# Nanobody replacements at the CdiI interface

The target is the ribonuclease toxin immunity protein CdiI from Gammaproteobacteria.

Target sequence, possibly a single domain: MNELFGQPYNEADPCWVVMCYMDIMYSDGRFIRAIECIVNRWGYSTDGAYCNFPDENSPFDEEHFEGVEFSYGYPPKDEDTIVVSEAVCSKFIRLACEKYLQRHPGTIKGTVLFSLL

Starting nanobody, numbered sequentially: EVQLLESGGGEVQPGGSLRLSCAASGFLESFDLLSWYRQAPGKQREWVSTIYRDRLRLYAESVKGRFTISRDNAKNTLYLQMSSLRAEDTAVYYCAADSLDSGDPSAGDDDDVEYWGQGTLVTVKP

Here is the predicted structure of the unmutated complex.
Amino acid sequence: MNELFGQPYNEADPCWVVMCYMDIMYSDGRFIRAIECIVNRWGYSTDGAYCNFPDENSPFDEEHFEGVEFSYGYPPKDEDTIVVSEAVCSKFIRLACEKYLQRHPGTIKGTVLFSLL
Amino acid sequence: EVQLLESGGGEVQPGGSLRLSCAASGFLESFDLLSWYRQAPGKQREWVSTIYRDRLRLYAESVKGRFTISRDNAKNTLYLQMSSLRAEDTAVYYCAADSLDSGDPSAGDDDDVEYWGQGTLVTVKP
């Protein structure tokens, strides 16, 4: 199973974008890298799945927000973008990591993932 | 392309010590995970130790307290200091390099290794 949360998502829940992001990172084999980047507030994006942190020093107004931005698409549309609080982001990180560790018990990469939390 | 070359293997008496080295042709700093594996004759390859960057060192239960993994980024070299060696430590030892962004989520730890060394033989006399 190459999805941690799994389709179909409940699109009435705007946090579906966060679950979609985590599932894409997992299916692409980039999940642990993504978690490492997010916990360090660097963000991490691939083609069509984006996680961004605000940059108040950016010359671009769209980088002046509060929270953590997740989006999906080529290009992302407003309806496929959500900004969540850092607390909500941490909740989804915990849920996604729990699912990862359940699927990969006793692995080196699972132990590294746990150490990032 | 990165090439890994182990050295430092040899024969040793029980209770003895050896230090294995793994020299790389590319930058070891570019890999998230540097590991030692070993394969005894007639057995499956088994994991020995991993260092995650310069932060976390992990050991198989069978070697914990006797082996120490380390790296020297200036020398571009991974080390395994082995002490209190036992007959069951006899194996060909391989270094391995990998990253956290490999492309197969279902791969086991050693199935997803990007680069392997050619191995160095450690023989602990009975």

All structures here are computed, and every binding outcome is a prediction from a modeled interface, not a measurement.

## CDR2 and CDR3 around target V112

Step 1 makes the replacements L56→I and L100→I, and predicted binding improves. In CDR2, L56 only grazes target V112 and S115, whereas I56 rests against target S115 and L116. In CDR3, I100 keeps the leucine's contacts with target I32 and R33 and adds V112. Binder S99 also gains a backbone hydrogen bond to target K109. Isoleucine's branching may fit this largely nonpolar surface better, though the two replacements share the credit. Both enter the parent sequence, the best design so far.

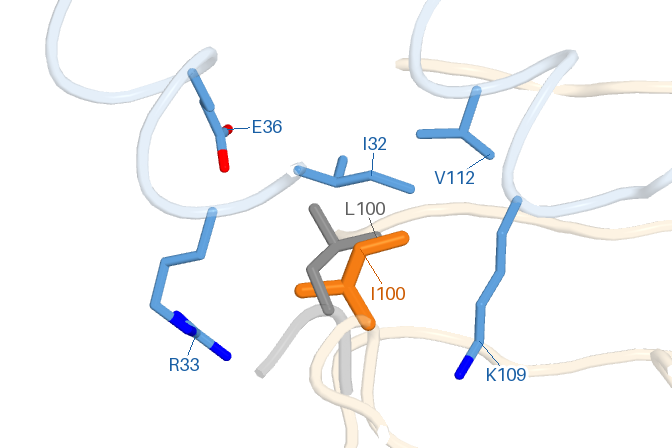
L100→I beside target I32, R33, K109 and V112, with the old side chain gray, the new one orange and target residues blue. In every panel, a dashed line is a polar contact in that particular model; a bond that most other predictions lack is treated as absent in the text.

## CDR3 near target H104 and G29

Step 2 brings F31→L, D54→E and G108→D, and modeling suggests that the binder gains affinity. Binder positions 31 (CDR1) and 54 (CDR2) make no lasting contact before or after. G108 makes none either, but D108 hydrogen-bonds to target H104 and lies against T107. A carboxylate suits a histidine partner, making this the likeliest contributor, although it is not tested alone. All three are carried forward.

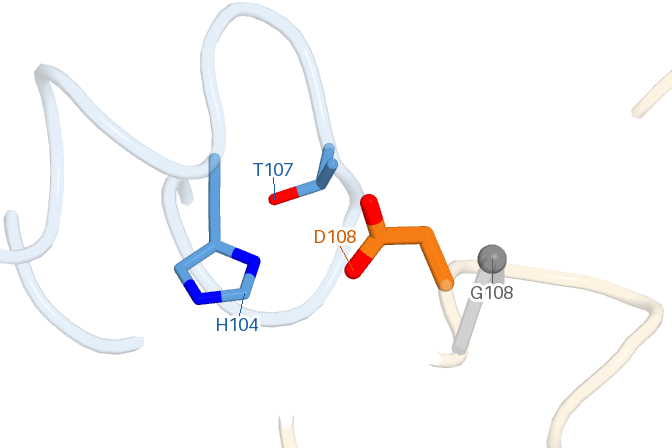
G108→D with target H104 and T107.

Given R57→N, D104→G and E114→K in step 3, the binder is expected to bind about as well as before. Its positions 57 (CDR2) and 114 (CDR3) stay off the target, while G104, unlike the aspartate, brushes target Y26, G29 and H104. Binder P105 gains contact with target N2, perhaps offsetting two lost backbone hydrogen bonds, from D101 to target K109 and from P105 to target H104. The parent sequence is unchanged.

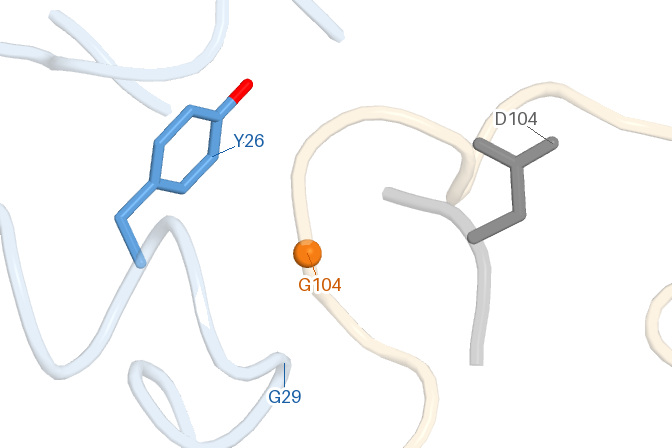
D104→G near target Y26 and G29, with the old binder laid onto the new pose.

The step 4 variant, with just R57→N and D104→G, is predicted to associate less readily than the parent sequence. N57 remains out of contact, and G104 only skims target G29. Target K109 gains a backbone hydrogen bond from binder S102 but loses one from D101, along with its salt bridge to D98. S102 also loses its bond to target G29. Only E114→K separates this variant from the previous one, and no direct contact explains its effect. The pair is not kept.

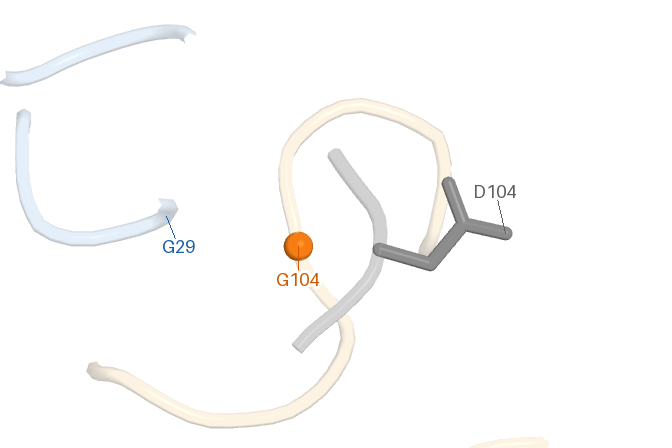
D104→G beside target G29.

In step 5 the replacements are D104→G and A107→S, and computed binding worsens. Position 107 in CDR3 engages nothing with either side chain, and G104 again skims target G29. Binder D98 and D101 lose their bonds to target K109, and D101 loses a salt bridge to target R30. A flexible glycine may unsettle the neighboring contacts in this version of the loop. Neither replacement is retained.

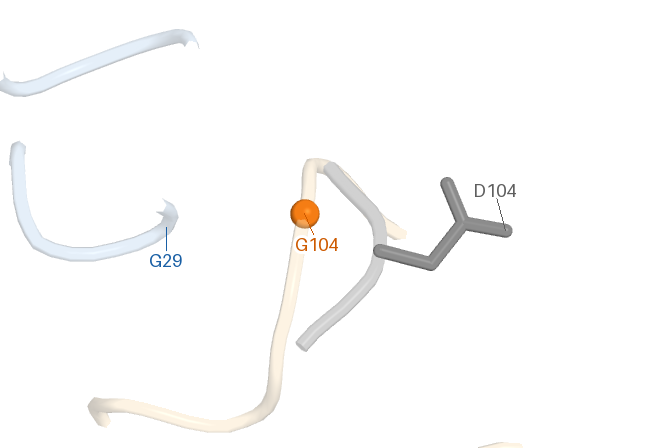
D104→G and nearby target G29.

## The loops facing target R33 and E36

Modeling suggests that with R53→G and S99→N, in step 6, the binder loses affinity. Removing R53 from CDR2 ends a salt bridge with target E36, but also a close approach to the like-charged target R33. N99 only grazes target R33 and K109. Although binder I100 now touches target K109, the backbone hydrogen bonds to that lysine from positions 99 and 101 disappear, a plausible cause of the decline. The parent sequence stands.

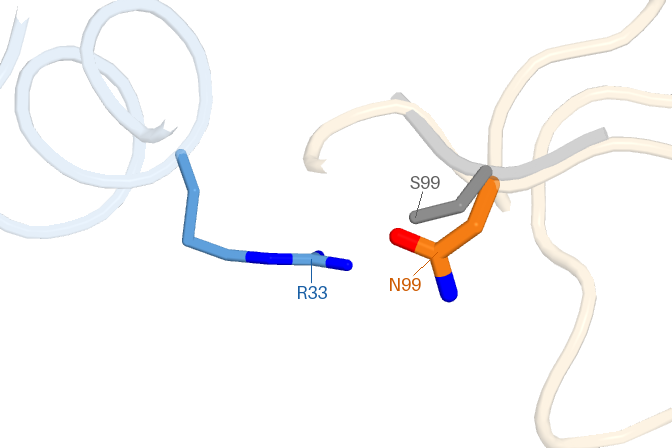
S99→N near target R33.

If the binder receives R53→G, R57→N, G103→D and D104→G, as in step 7, it is predicted to bind better. G53 again gives up both the attraction and the repulsion of the arginine, and positions 57 and 103 remain without stable contacts. G104 now lightly touches target Y26 through G29. Binder I100 gains contact with target K109, while P105 loses its backbone hydrogen bond to target H104.

Three of these replacements have appeared in weaker variants, so context seems to matter. D103 may restore the negative charge that the loop loses at 104, but no variant isolates it. All four join the parent sequence.

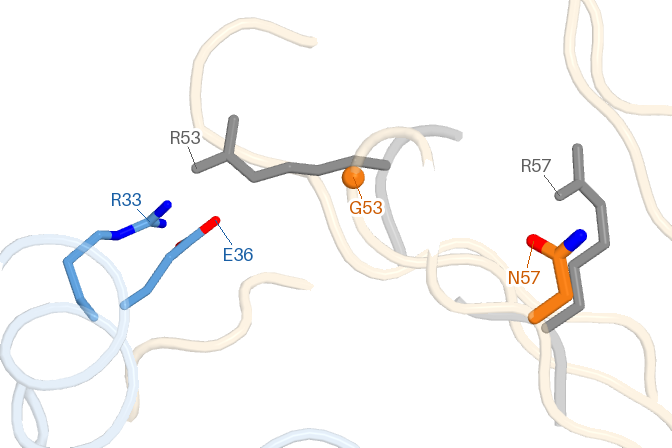
R53→G and R57→N with target R33 and E36.

## The target helices bearing R30 and L116

The step 8 variant carries L33→I, I56→L and D101→N and is modeled as associating less readily than the parent sequence. In CDR1, I33 meets target K109 as the leucine does, while L56 trades target L116 for V112. Neutral N101 still touches target R30 but lacks the aspartate's salt bridge to R33 and backbone hydrogen bond to K109. The pose shifts: binder D111 reaches target T107 and I108, and binder D32 loses its own salt bridge to target R33. Lost charge pairing probably contributes, and the set is dropped.

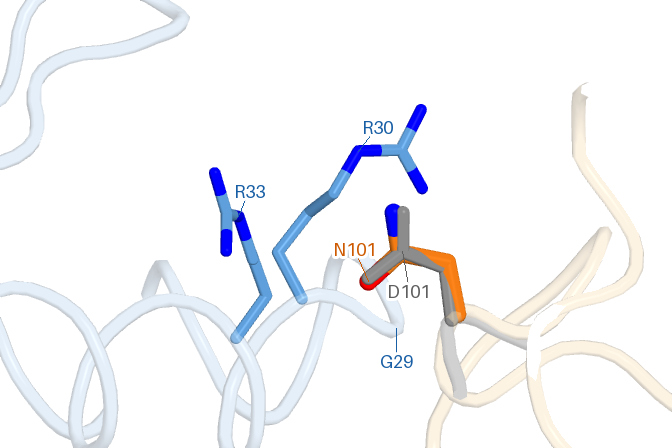
D101→N with target G29, R30 and R33.

Step 9 tests I56→L, G104→S and D108→F, and predicted binding weakens. L56 again lets go of target L116, and S104 loses the glycine's light contacts. F108 leans on target R103 but cannot supply the aspartate's side-chain hydrogen bond to H104. Any of these losses could matter, and no replacement is kept.

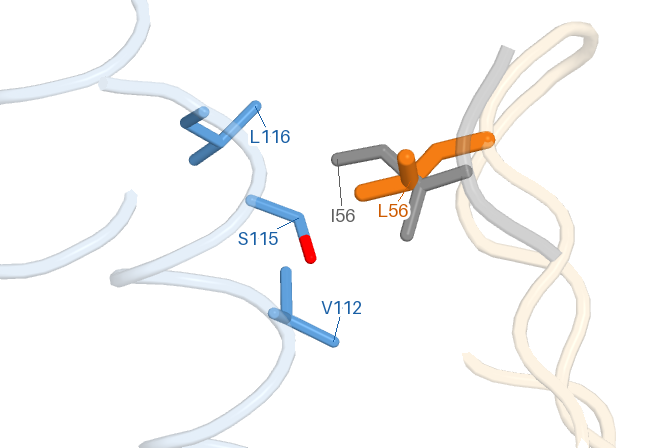
I56→L with target V112, S115 and L116.

## CDR3 around target K109

With S99→T, D101→T and D108→G in step 10, modeling suggests a large loss of affinity. Both threonines merely brush target K109, where their predecessors make backbone hydrogen bonds. T101 also forfeits the salt bridge to target R33, and G108 has no hold on target H104. Removing several polar anchors together may explain the size of the drop. The parent sequence stays.

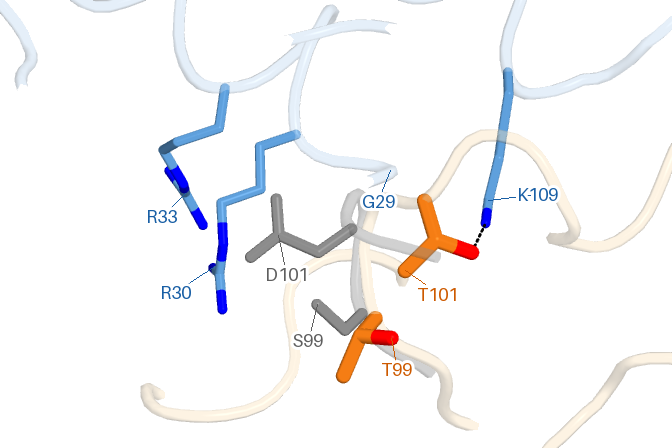
D101→T and S99→T with target G29, R30, R33 and K109.

Given I56→W, D98→P and I100→V in step 11, the binder is expected to bind far worse. No reliable pose emerges, so its new contacts are unknown. In the parent sequence, I56 sits against target S115 and L116, I100 against target I32, K109 and V112, and D98 only grazes K109. Tryptophan may be too bulky, valine too short, or proline too restrictive for the loop. All are discarded.

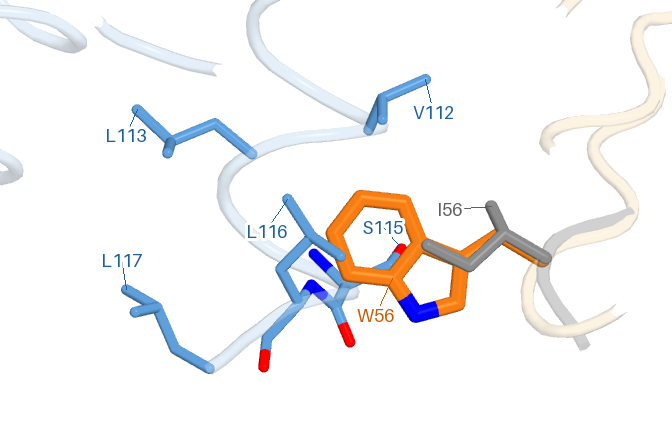
I56→W near target V112, S115 and L116, with the variant laid onto the earlier design's pose.

The step 12 variant, with D32→P, D98→E, S102→G and D110→S, is predicted to associate far less readily. E98 forms a salt bridge with target K109, but P32 in CDR1 loses the one with target R33. G102 lacks the serine's backbone hydrogen bonds to target G29 and R30. S110 gives up contact with target T107 and a hydrogen bond to the I108 backbone. The pose shifts, with binder S99 losing its bond to target K109 and I100 leaving target K109 and V112. The new salt bridge apparently cannot repay these losses, and the set is rejected.

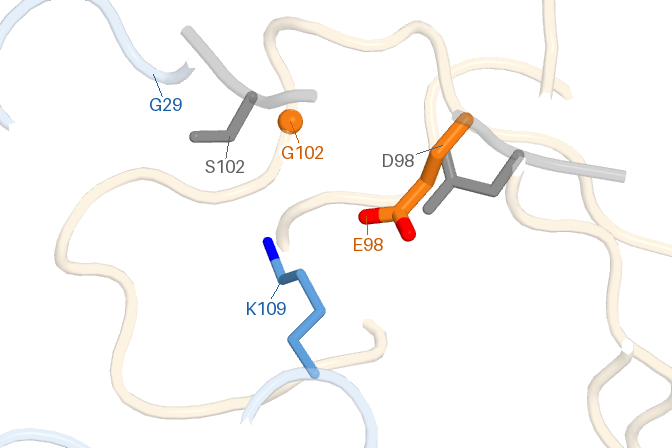
S102→G and D98→E with target G29 and K109.

## CDR3 beside target N2, Y26 and H104

Step 13 combines S30→D, I56→L, P105→Y and D108→F, and computed binding declines. Position 30 in CDR1 stays clear of the target, and L56 once more misses target L116. P105 nestles against target N2, Y26 and S27, whereas Y105 finds no stable partner, perhaps because this spot suits a compact, rigid residue. F108 exchanges the hydrogen bond to target H104 for contact with N2. Nothing is carried forward.

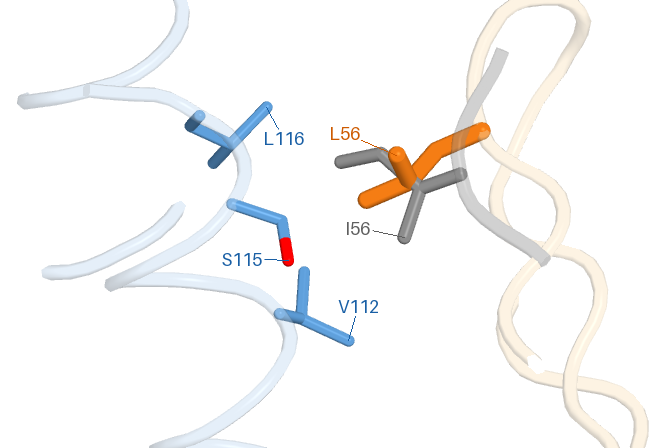
I56→L beside target V112, S115 and L116.

Modeling suggests that S99→N and D108→F, in step 14, cost the binder affinity. This time N99 preserves the backbone hydrogen bond to target K109, but D101 loses its own, as in step 6. F108 lies against target Y26 and H104 without the aspartate's hydrogen bond, so aromatic contact may be a poor substitute here. The parent sequence is retained.

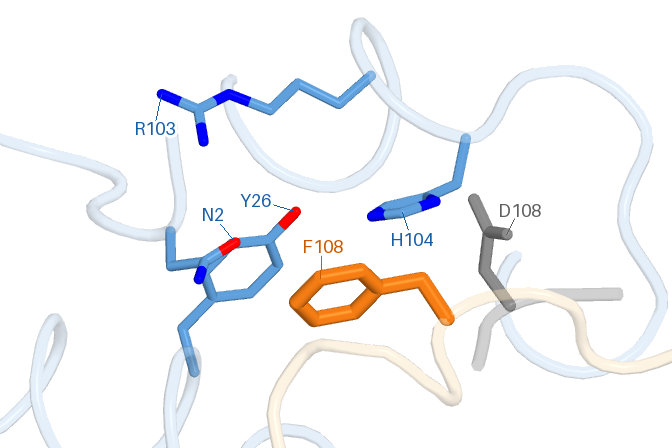
D108→F with target N2, Y26, R103 and H104.

## CDR2 against target E36 and T111

If given L33→I, Y52→V and L58→Y in step 15, the binder is predicted to bind far worse. Modeling yields no dependable pose from which to read contacts. In the parent sequence, L33 touches target K109, L58 touches target T111, and Y52 hydrogen-bonds to target E36 while resting on E36 and V112. Valine has neither tyrosine's reach nor its hydroxyl, though the other replacements may also contribute. None is kept.

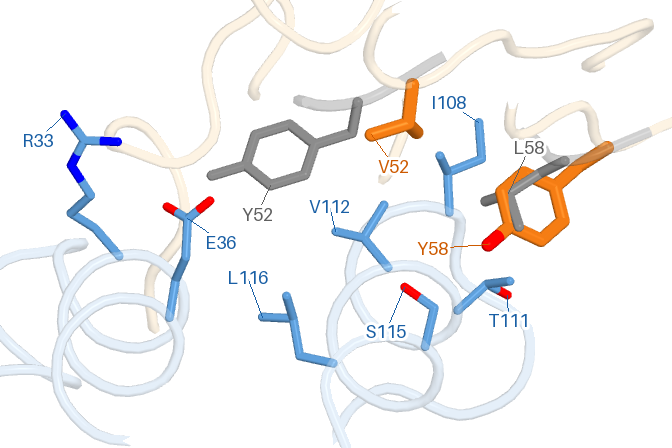
L58→Y and Y52→V near target E36, T111 and V112, with the variant laid onto the earlier design's pose.

## The whole interface

The best design comes from step 7. It has a confidently modeled interface and is predicted to bind far better than the starting nanobody. It carries F31→L, R53→G, D54→E, L56→I, R57→N, L100→I, G103→D, D104→G and G108→D.

Final sequence: EVQLLESGGGEVQPGGSLRLSCAASGFLESLDLLSWYRQAPGKQREWVSTIYGERINLYAESVKGRFTISRDNAKNTLYLQMSSLRAEDTAVYYCAADSIDSDGPSADDDDDVEYWGQGTLVTVKP

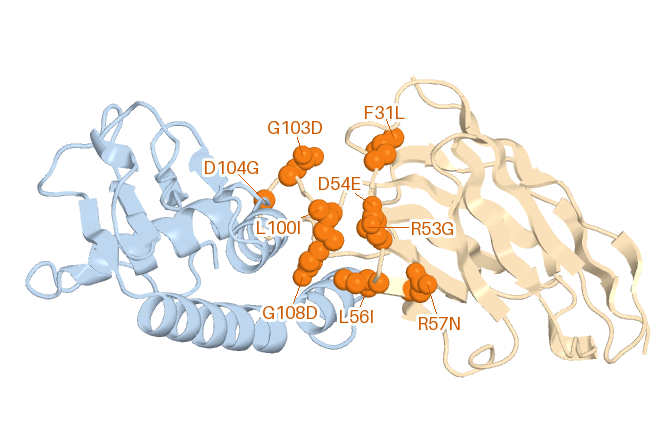
The final complex, with the target pale blue, the binder pale orange and side chains that differ from the start as orange spheres.

The predictions favor a binder that covers the target helix from I108 to L116 with mostly nonpolar side chains. Binder W47 and T50 meet target I108, L33 meets target K109, and L58 meets target T111. Isoleucines at 56 and 100 reach target L116 and V112, and Y52 spans target V112 and E36.

Around this patch they favor aspartates: binder D32 and D101 for target R33, D108 for target H104, and D110 for the target I108 backbone. In CDR3, small serines at 99 and 102 make backbone hydrogen bonds, and proline at 105 fits against target Y26.

They disfavor neutralizing those aspartates, enlarging binder positions 56, 58, 99 or 105, shortening Y52 or I100, and placing proline at 32 or 98. Each caution rests on replacements made in groups, so the share of any single position remains uncertain.